Researcher: The site on [ribosomal protein bS18]-alanine N-acetyltransferase combines a strand that needs backbone hydrogen bonds, hydrophobic helix surfaces that need covering, and loops with charged side chains. How does a minibinder satisfy them together?

The target is: MVQPHDAWTYQALVELLKQDSIRMLVVYEENNKKGGADNNKVIGYCLYQVIFEQAEILRIGTHPDYQRQSIASQLFATLNNELINNKVESLLLEVRADNAPALALYEQQAFAVIHTRKNYYQLPHQPSVDALILQRVYD

The starting binder is: EEKASEKEPVNTFKGYGGSGIYKAVFFSLKDDKDNPKIEKMTKKEVKAIVKLANSDDIYLLNSDKFRRR

Backbone model:
């Protein structure tokens, strides 16, 4: 089982979101019929924290069936506009150094590596993996 | 970029291949009257996000700090 340590619980998310600095951006697939607006399907999300002039992405994900829809790029476009409007100066995230698809996405989104934490991800049956700290600076 | 007020909602976008229309919404658990863009999350929405977060996706960030410290 690859993901038992990555599982969320309802309570864990609620507890995190109780913090005033924690926010969530959600992408819905819009129902063309007006009658079902409350039941729109969640297809992407970004959990982030804003403290003064800095923001950090805590988790970002997209629905597996929607991978080719550019949902992640739209999450960033929407988030960037909001952070700029709130006078945030930079956005940070942390990613495994071996996550090539994510690194390509973040480079496209104007992130740069500012720090490397050597052997940060350690799993019993796998080689250690560095963590990269990425930053996007807003003008 | 066009500054014309063409009406199009800021948080709405069209899916690849025209298969659907998507909407991005900011949420928190608390009422944030100082930031009217942020809507209050319902229990249904929290549950839907948890369900999605527990599904597999390939853009997963490995920076889940509330689980790792």
């Amino acid at each position: 089982m690859v993901q038992p340590h990555d599982a969320w619980t309802y309570q864990a998310l609620v507890e995190l979101l109780k913090q005033d600095s924690i926010r969530m951006l959600v992408v819905y697939e819009e129902n063309n019929k007006k009658g079902g607006a409350d039941n729109n399907k969640v297809i992407g999300y970004c959990l982030y924290q804003v403290i003064f002039e800095q923001a950090e992405i805590l988790r970002i994900g997209t629905h597996p069936d929607y991978q080719r829809q550019s949902i992640a790029s739209q999450l960033f476009a929407t988030l960037n506009n909001e952070l700029i409007n709130n006078k945030v100066e930079s956005l940070l995230l942390e990613v495994r150094a071996d996550n090539a698809p994510a690194l390509a996405l973040y480079e496209q989104q104007a992130f740069a590596v500012i720090h490397t934490r050597k052997n940060y991800y350690q799993l019993p049956h796998q080689p250690s993996v560095d963590a990269l700290i990425l930053q996007r600076v807003y003008d | 970029e066009e500054k014309a007020s063409e009406k199009e909602p800021v948080n709405t976008f069209k899916g690849y291949g025209g298969s659907g229309i998507y909407k991005a919404v900011f949420f928190s658990l608390k009422d944030d009257k100082d930031n009217p863009k942020i809507e209050k999350m319902t229990k249904k929405e929290v549950k839907a996000i948890v369900k999605l977060a527990n599904s597999d996706d390939i853009y997963l960030l490995n920076s889940d700090k509330f689980r790792r410290r």

Modeller: Every structure and effect on binding here is computed by a predictive model, not measured. Initially, the binder's second strand pairs with target M24, V26, Y28 and E30. Its helix lies against target W8, Y10, L13 and Y45, and its tail loop runs past target R59. Each step ranks a variant against the parent sequence, the best design so far.

Researcher: What do Y16K, in a binder loop, and A53M, in the helix, do?

Modeller: Predicted affinity is higher, and both are carried forward. Methionine keeps alanine's packing against target W8 and Y45 and its backbone hydrogen bond to R59, and now also packs against that arginine. Binder residue 16 exchanges target Q69 for S70. The longer methionine may fill space better, but neither mutation is tested alone.

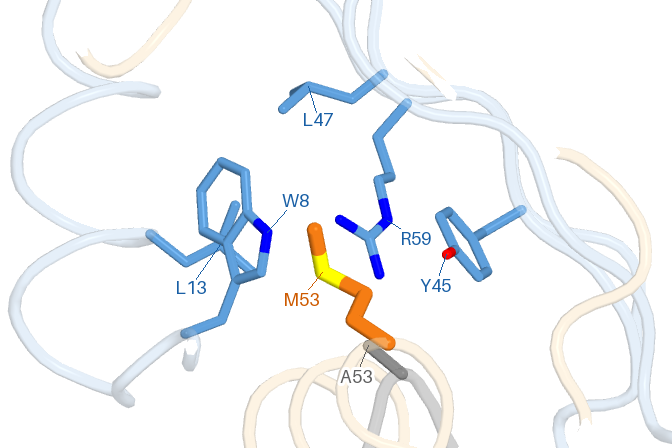
A53M with target W8, L13, Y45, L47 and R59, showing the old side chain in gray, the new in orange and target residues in blue. These views use one predicted model apiece and draw its polar contacts as dashes; the text counts only contacts that most of the models share.

Researcher: How about L29D, just past the second strand, with K43H in the helix?

Modeller: The pair is predicted to be neutral, so the parent sequence stays. The pose shifts: leucine's contact with target V14 and L17 gives way to aspartate bonding with target Q74, while binder I21 takes over that hydrophobic patch. Histidine stays against target Y10 and adds a hydrogen bond.

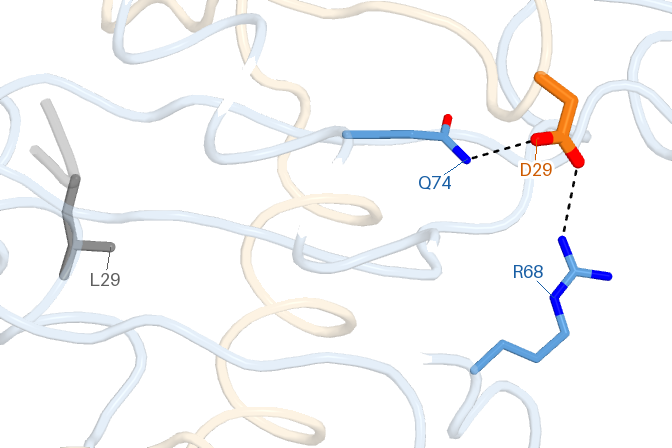
L29D with target R68 and Q74, the old binder overlaid on the new pose.

Researcher: And K65H with R68E, in the tail?

Modeller: The rank is about the same, and neither is kept. Lysine has no steady partner, whereas histidine meets target E94, Y120 and Y121, hydrogen bonding to Y120. Binder residue 68 merely grazes the target either way. The added contacts bring no evident benefit.

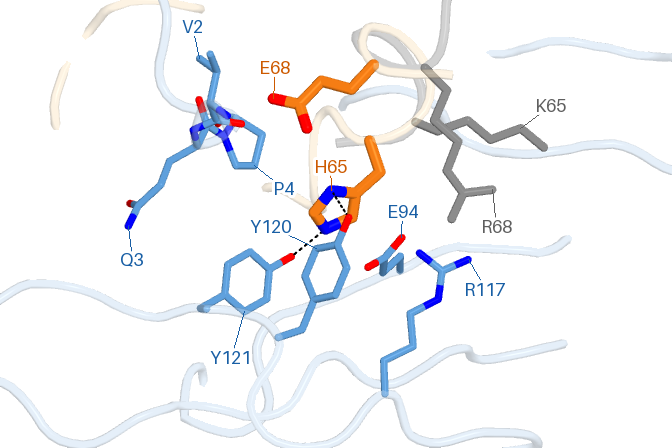
K65H and R68E with target residues including P4, E94, Y120 and Y121.

Researcher: What happens with Y59D and L61F, earlier in that loop?

Modeller: Predicted affinity is essentially unchanged. Aspartate gives up tyrosine's packing against target Q67 and its backbone bond to target N99. Binder residue 61 makes only glancing contact as leucine or phenylalanine. The tyrosine's interactions seem dispensable, and the parent sequence stands.

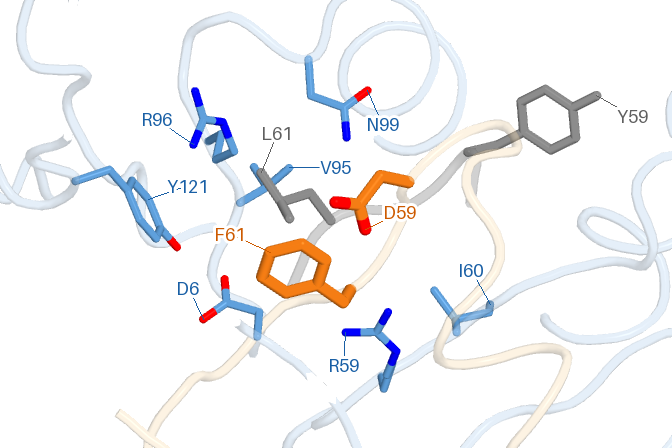
Y59D and L61F with target residues including R59, I60, V95 and N99.

Researcher: What about the tail mutations I58R and F66Y?

Modeller: They are computed to be neutral and are left out. Arginine makes a backbone hydrogen bond to target N99, where isoleucine has no stable contact. Tyrosine covers target W8 and L16 just as phenylalanine does, so its hydroxyl appears to add little.

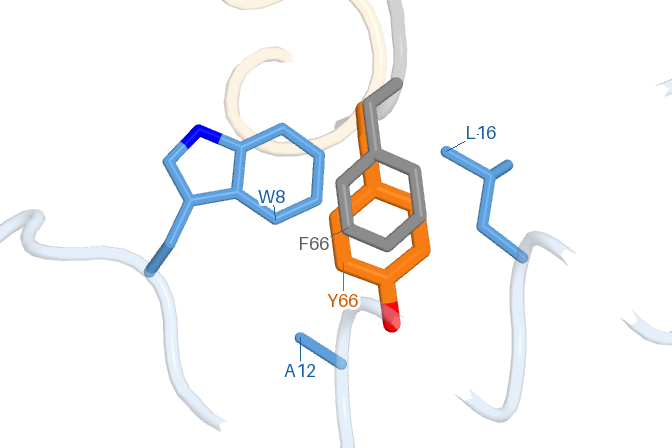
F66Y with target W8, A12 and L16.

Researcher: How does L61Y with F66D compare?

Modeller: It ranks level with the parent sequence, which is retained. Aspartate trades the ring's hydrophobic partners, target W8 and L16, for a salt bridge to R96 and contact with Y121. Binder Y61 rests against target N99, which leucine only brushes. The tail may be flexible enough to find partners for either chemistry.

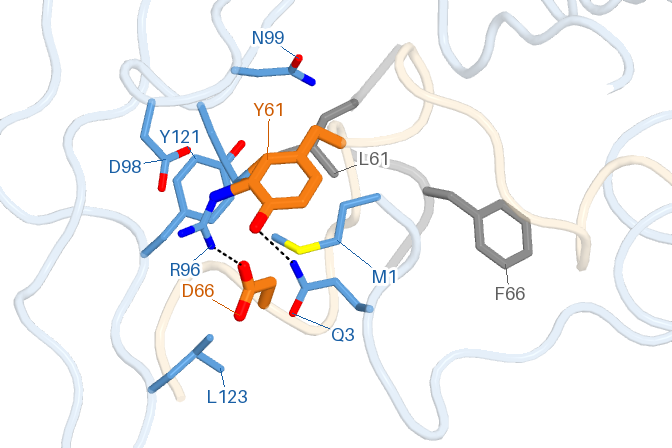
L61Y and F66D with target residues including R96, N99 and Y121.

Researcher: And S19R, in the loop before the second strand, with F66S?

Modeller: By the model, this variant is about as likely to bind, so it is not adopted. Arginine reaches target Q69 from a previously unengaged position. The small serine loses target W8 and L16 without replacing them, suggesting that the binder's ring at 66 is not essential.

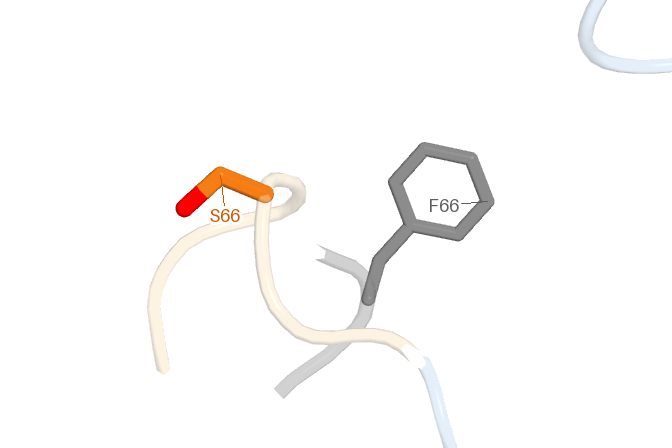
F66S, with the old binder overlaid on the new pose and no target residue near enough to draw.

Researcher: What comes of K43V in the helix and Y59L in the tail?

Modeller: The predicted effect is neutral, and the parent sequence holds. Valine touches target Y10, as lysine does. Leucine retains target Q67, adds P64 and bonds through its backbone to T62 instead of N99, plausibly an even exchange.

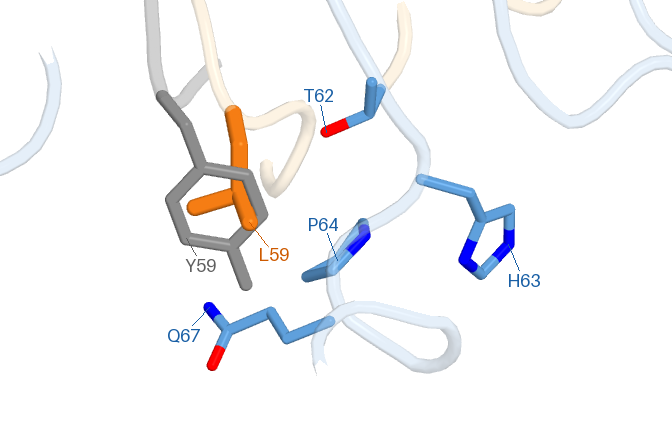
Y59L with target T62, H63, P64 and Q67.

Researcher: How do Y59M and K65L fare?

Modeller: The ranking hardly moves, and both are set aside. Methionine also keeps target Q67 and swaps the N99 bond for backbone pairing with T62. Leucine finds target L58, where lysine has no lasting partner, but this hydrophobic contact brings the pair no net gain.

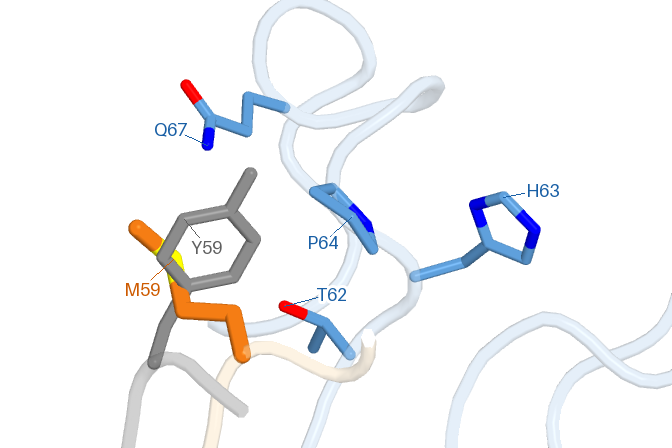
Y59M with target T62, H63, P64 and Q67.

Researcher: What does F27V do in the second strand?

Modeller: It is predicted to be beneficial and enters the parent sequence. Valine preserves the backbone bond to target M24 and the packing against V26, and adds packing against M24. Beta-branched residues suit strands, and the smaller side chain probably fits this surface more easily. Here the credit belongs to a single mutation.

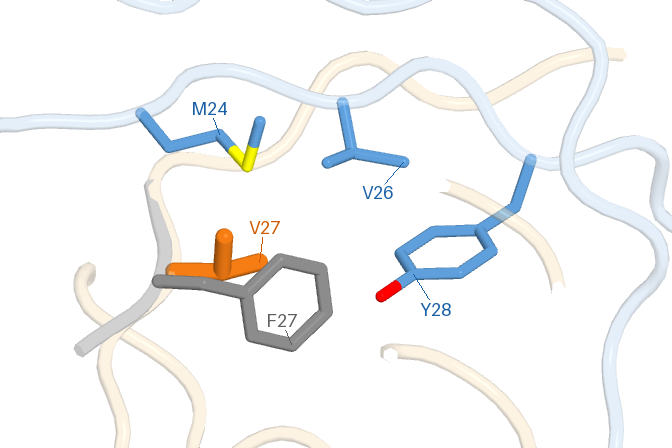
F27V with target M24, V26 and Y28.

Researcher: And V25Y on that strand, with E39R on the third?

Modeller: This step ranks higher, and both are kept. Tyrosine maintains valine's backbone bond to target V26 and its contact with Y28. Arginine packs against and hydrogen bonds to that same target Y28, whereas glutamate has no steady contact. Binder N11 also gains hydrogen bonds to target Q74 and T78. Enclosing the target's ring may be what helps, though the mutations' shares cannot be separated.

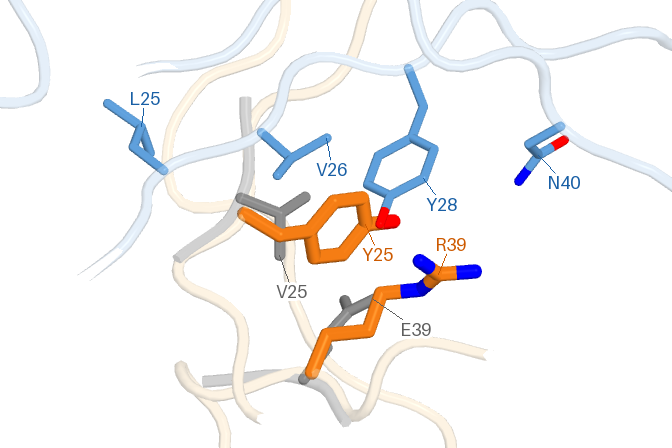
V25Y and E39R with target L25, V26, Y28 and N40.

Researcher: What about V46M in the helix?

Modeller: Predicted affinity stays about level, so valine remains. Valine touches target Y10, while methionine extends to L13, V14 and L17 too. Binder I49 loses target L13, however, so packing may simply be redistributed.

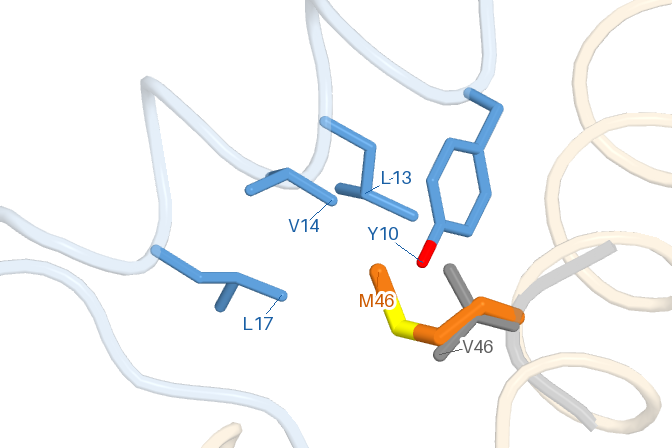
V46M with target Y10, L13, V14 and L17.

Researcher: How do E45F in the helix and D57P in the tail turn out?

Modeller: The combination is computed to be unfavorable and is dropped. Phenylalanine lies against target V26, Y28 and V42 but cannot reproduce glutamate's hydrogen bond to Y28, and binder R39 loses its bond there as well. Proline gives up a faint contact with target Q67. Lost polar bonds could explain this, as could proline's restriction of the backbone.

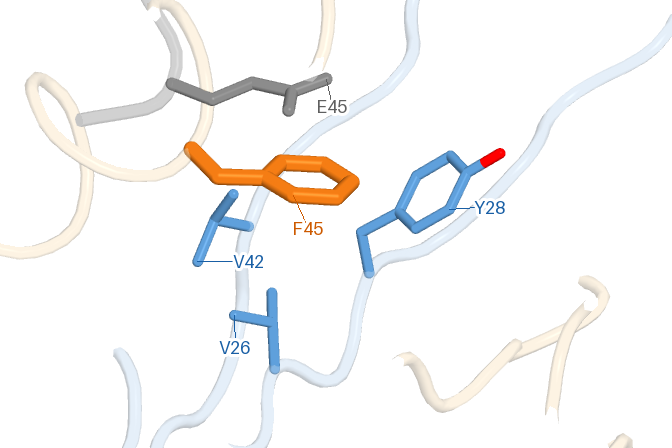
E45F with target V26, Y28 and V42.

Researcher: What is the result for Y25M with L29K?

Modeller: The model makes it less likely to bind, and the parent sequence stays. The pose shifts and the strand pairing rearranges. Methionine leaves target Y28 for L25, T78 and E82. Lysine abandons leucine's partners, target V14 and L17, for a patch including I43, Y66 and I71. Since a variant carrying L29D is neutral in an earlier background, charge at 29 alone is an uncertain explanation; losing the tyrosine may matter.

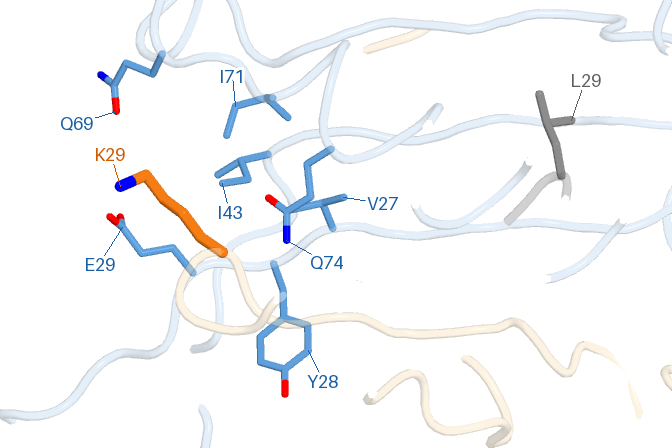
L29K with target residues including Y28, E29, I43 and I71, the old binder overlaid on the new pose.

Researcher: And F26Y in the second strand, with L61I in the tail?

Modeller: They are predicted to be neutral and are not retained. Tyrosine keeps target L25 and E82, gaining a hydrogen bond to E82 but losing T78. Isoleucine holds target I60 and Y106 while releasing I57 and L93. The gains and losses may cancel.

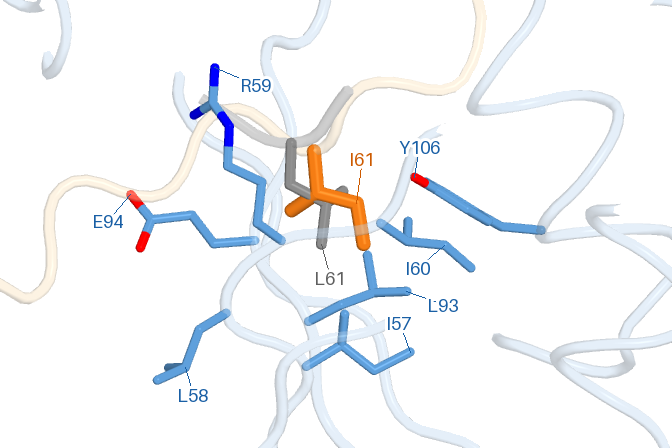
L61I with target residues including I57, I60, L93 and Y106.

Researcher: What do the helix mutations V46F and N54V do?

Modeller: Predicted affinity is lower, so both are discarded. The pose shifts, with phenylalanine spreading from target Y10 onto L13, V14 and L17. Binder V54 meets target D6 and T9 in place of A7 and W8, and lacks asparagine's hydrogen bond to the W8 backbone. That missing bond is a plausible cause, but so is the rigid bulk of the new ring.

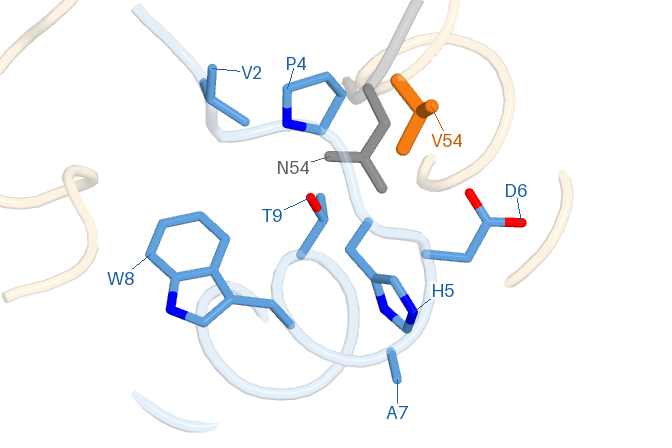
N54V with target residues including D6, A7, W8 and T9, the old binder overlaid on the new pose.

Researcher: How about I58D with L61F, in the tail?

Modeller: The variant ranks about equally, leaving the parent sequence in place. Aspartate just skims target P101, where isoleucine has no regular partner. Phenylalanine replaces leucine's packing against target I57, I60, L93 and Y106 with light touches on I60 and Y106. The contacts do not explain why this costs so little.

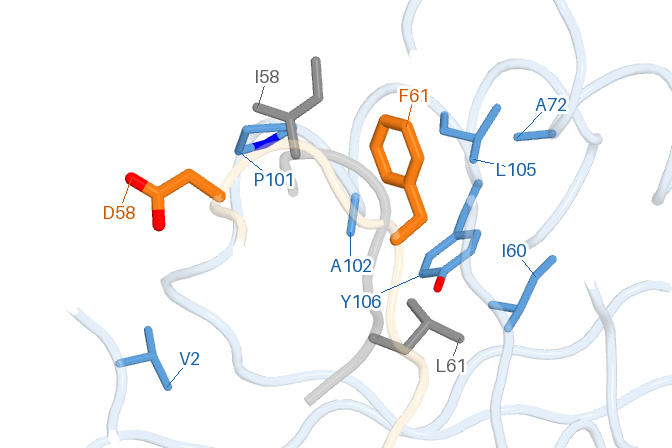
I58D and L61F with target residues including I60, P101 and Y106, the old binder overlaid on the new pose.

Researcher: Which design ranks highest overall?

Modeller: The one carrying Y16K, V25Y, F27V, E39R and A53M. It ranks far above the start, and its interface is predicted with confidence.

Its sequence is: EEKASEKEPVNTFKGKGGSGIYKAYFVSLKDDKDNPKIRKMTKKEVKAIVKLMNSDDIYLLNSDKFRRR

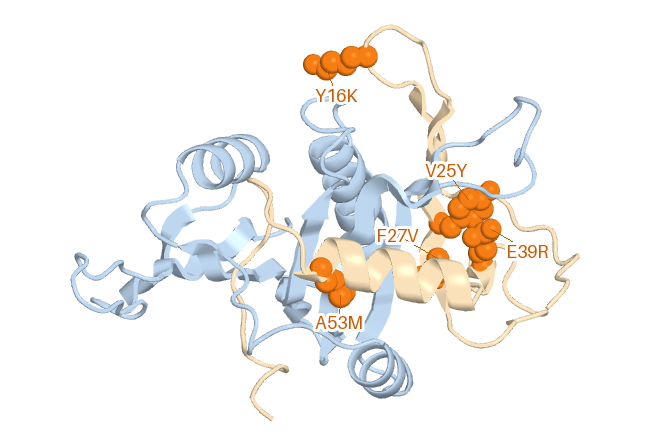
The final complex, with the target pale blue, the binder pale orange and side chains that differ from the start as orange spheres.

Researcher: So what does this target want from a binder?

Modeller: The predictions favor a strand paired along target M24 to E30, with a compact valine at binder 27 and aromatics at 22 and 26. Around target Y28, they favor packing combined with hydrogen bonds, supplied together by binder Y25, R39 and E45.

In the helix, the favored design sets hydrophobic I49, V50 and M53 against the surface around target W8 and L13, while binder N54 bonds to the target backbone. The evidence for M53 is shared with K16. Extra bulk at binder 46 shows no predicted benefit, and the tail accepts many side chains without improving.

The combinations to avoid, by these predictions, remove the polar bonds at binder 45 or 54, or replace Y25 and L29 together, though each warning rests on paired mutations. Overall, the model favors a well-fitted strand and helix with their hydrogen bonds intact.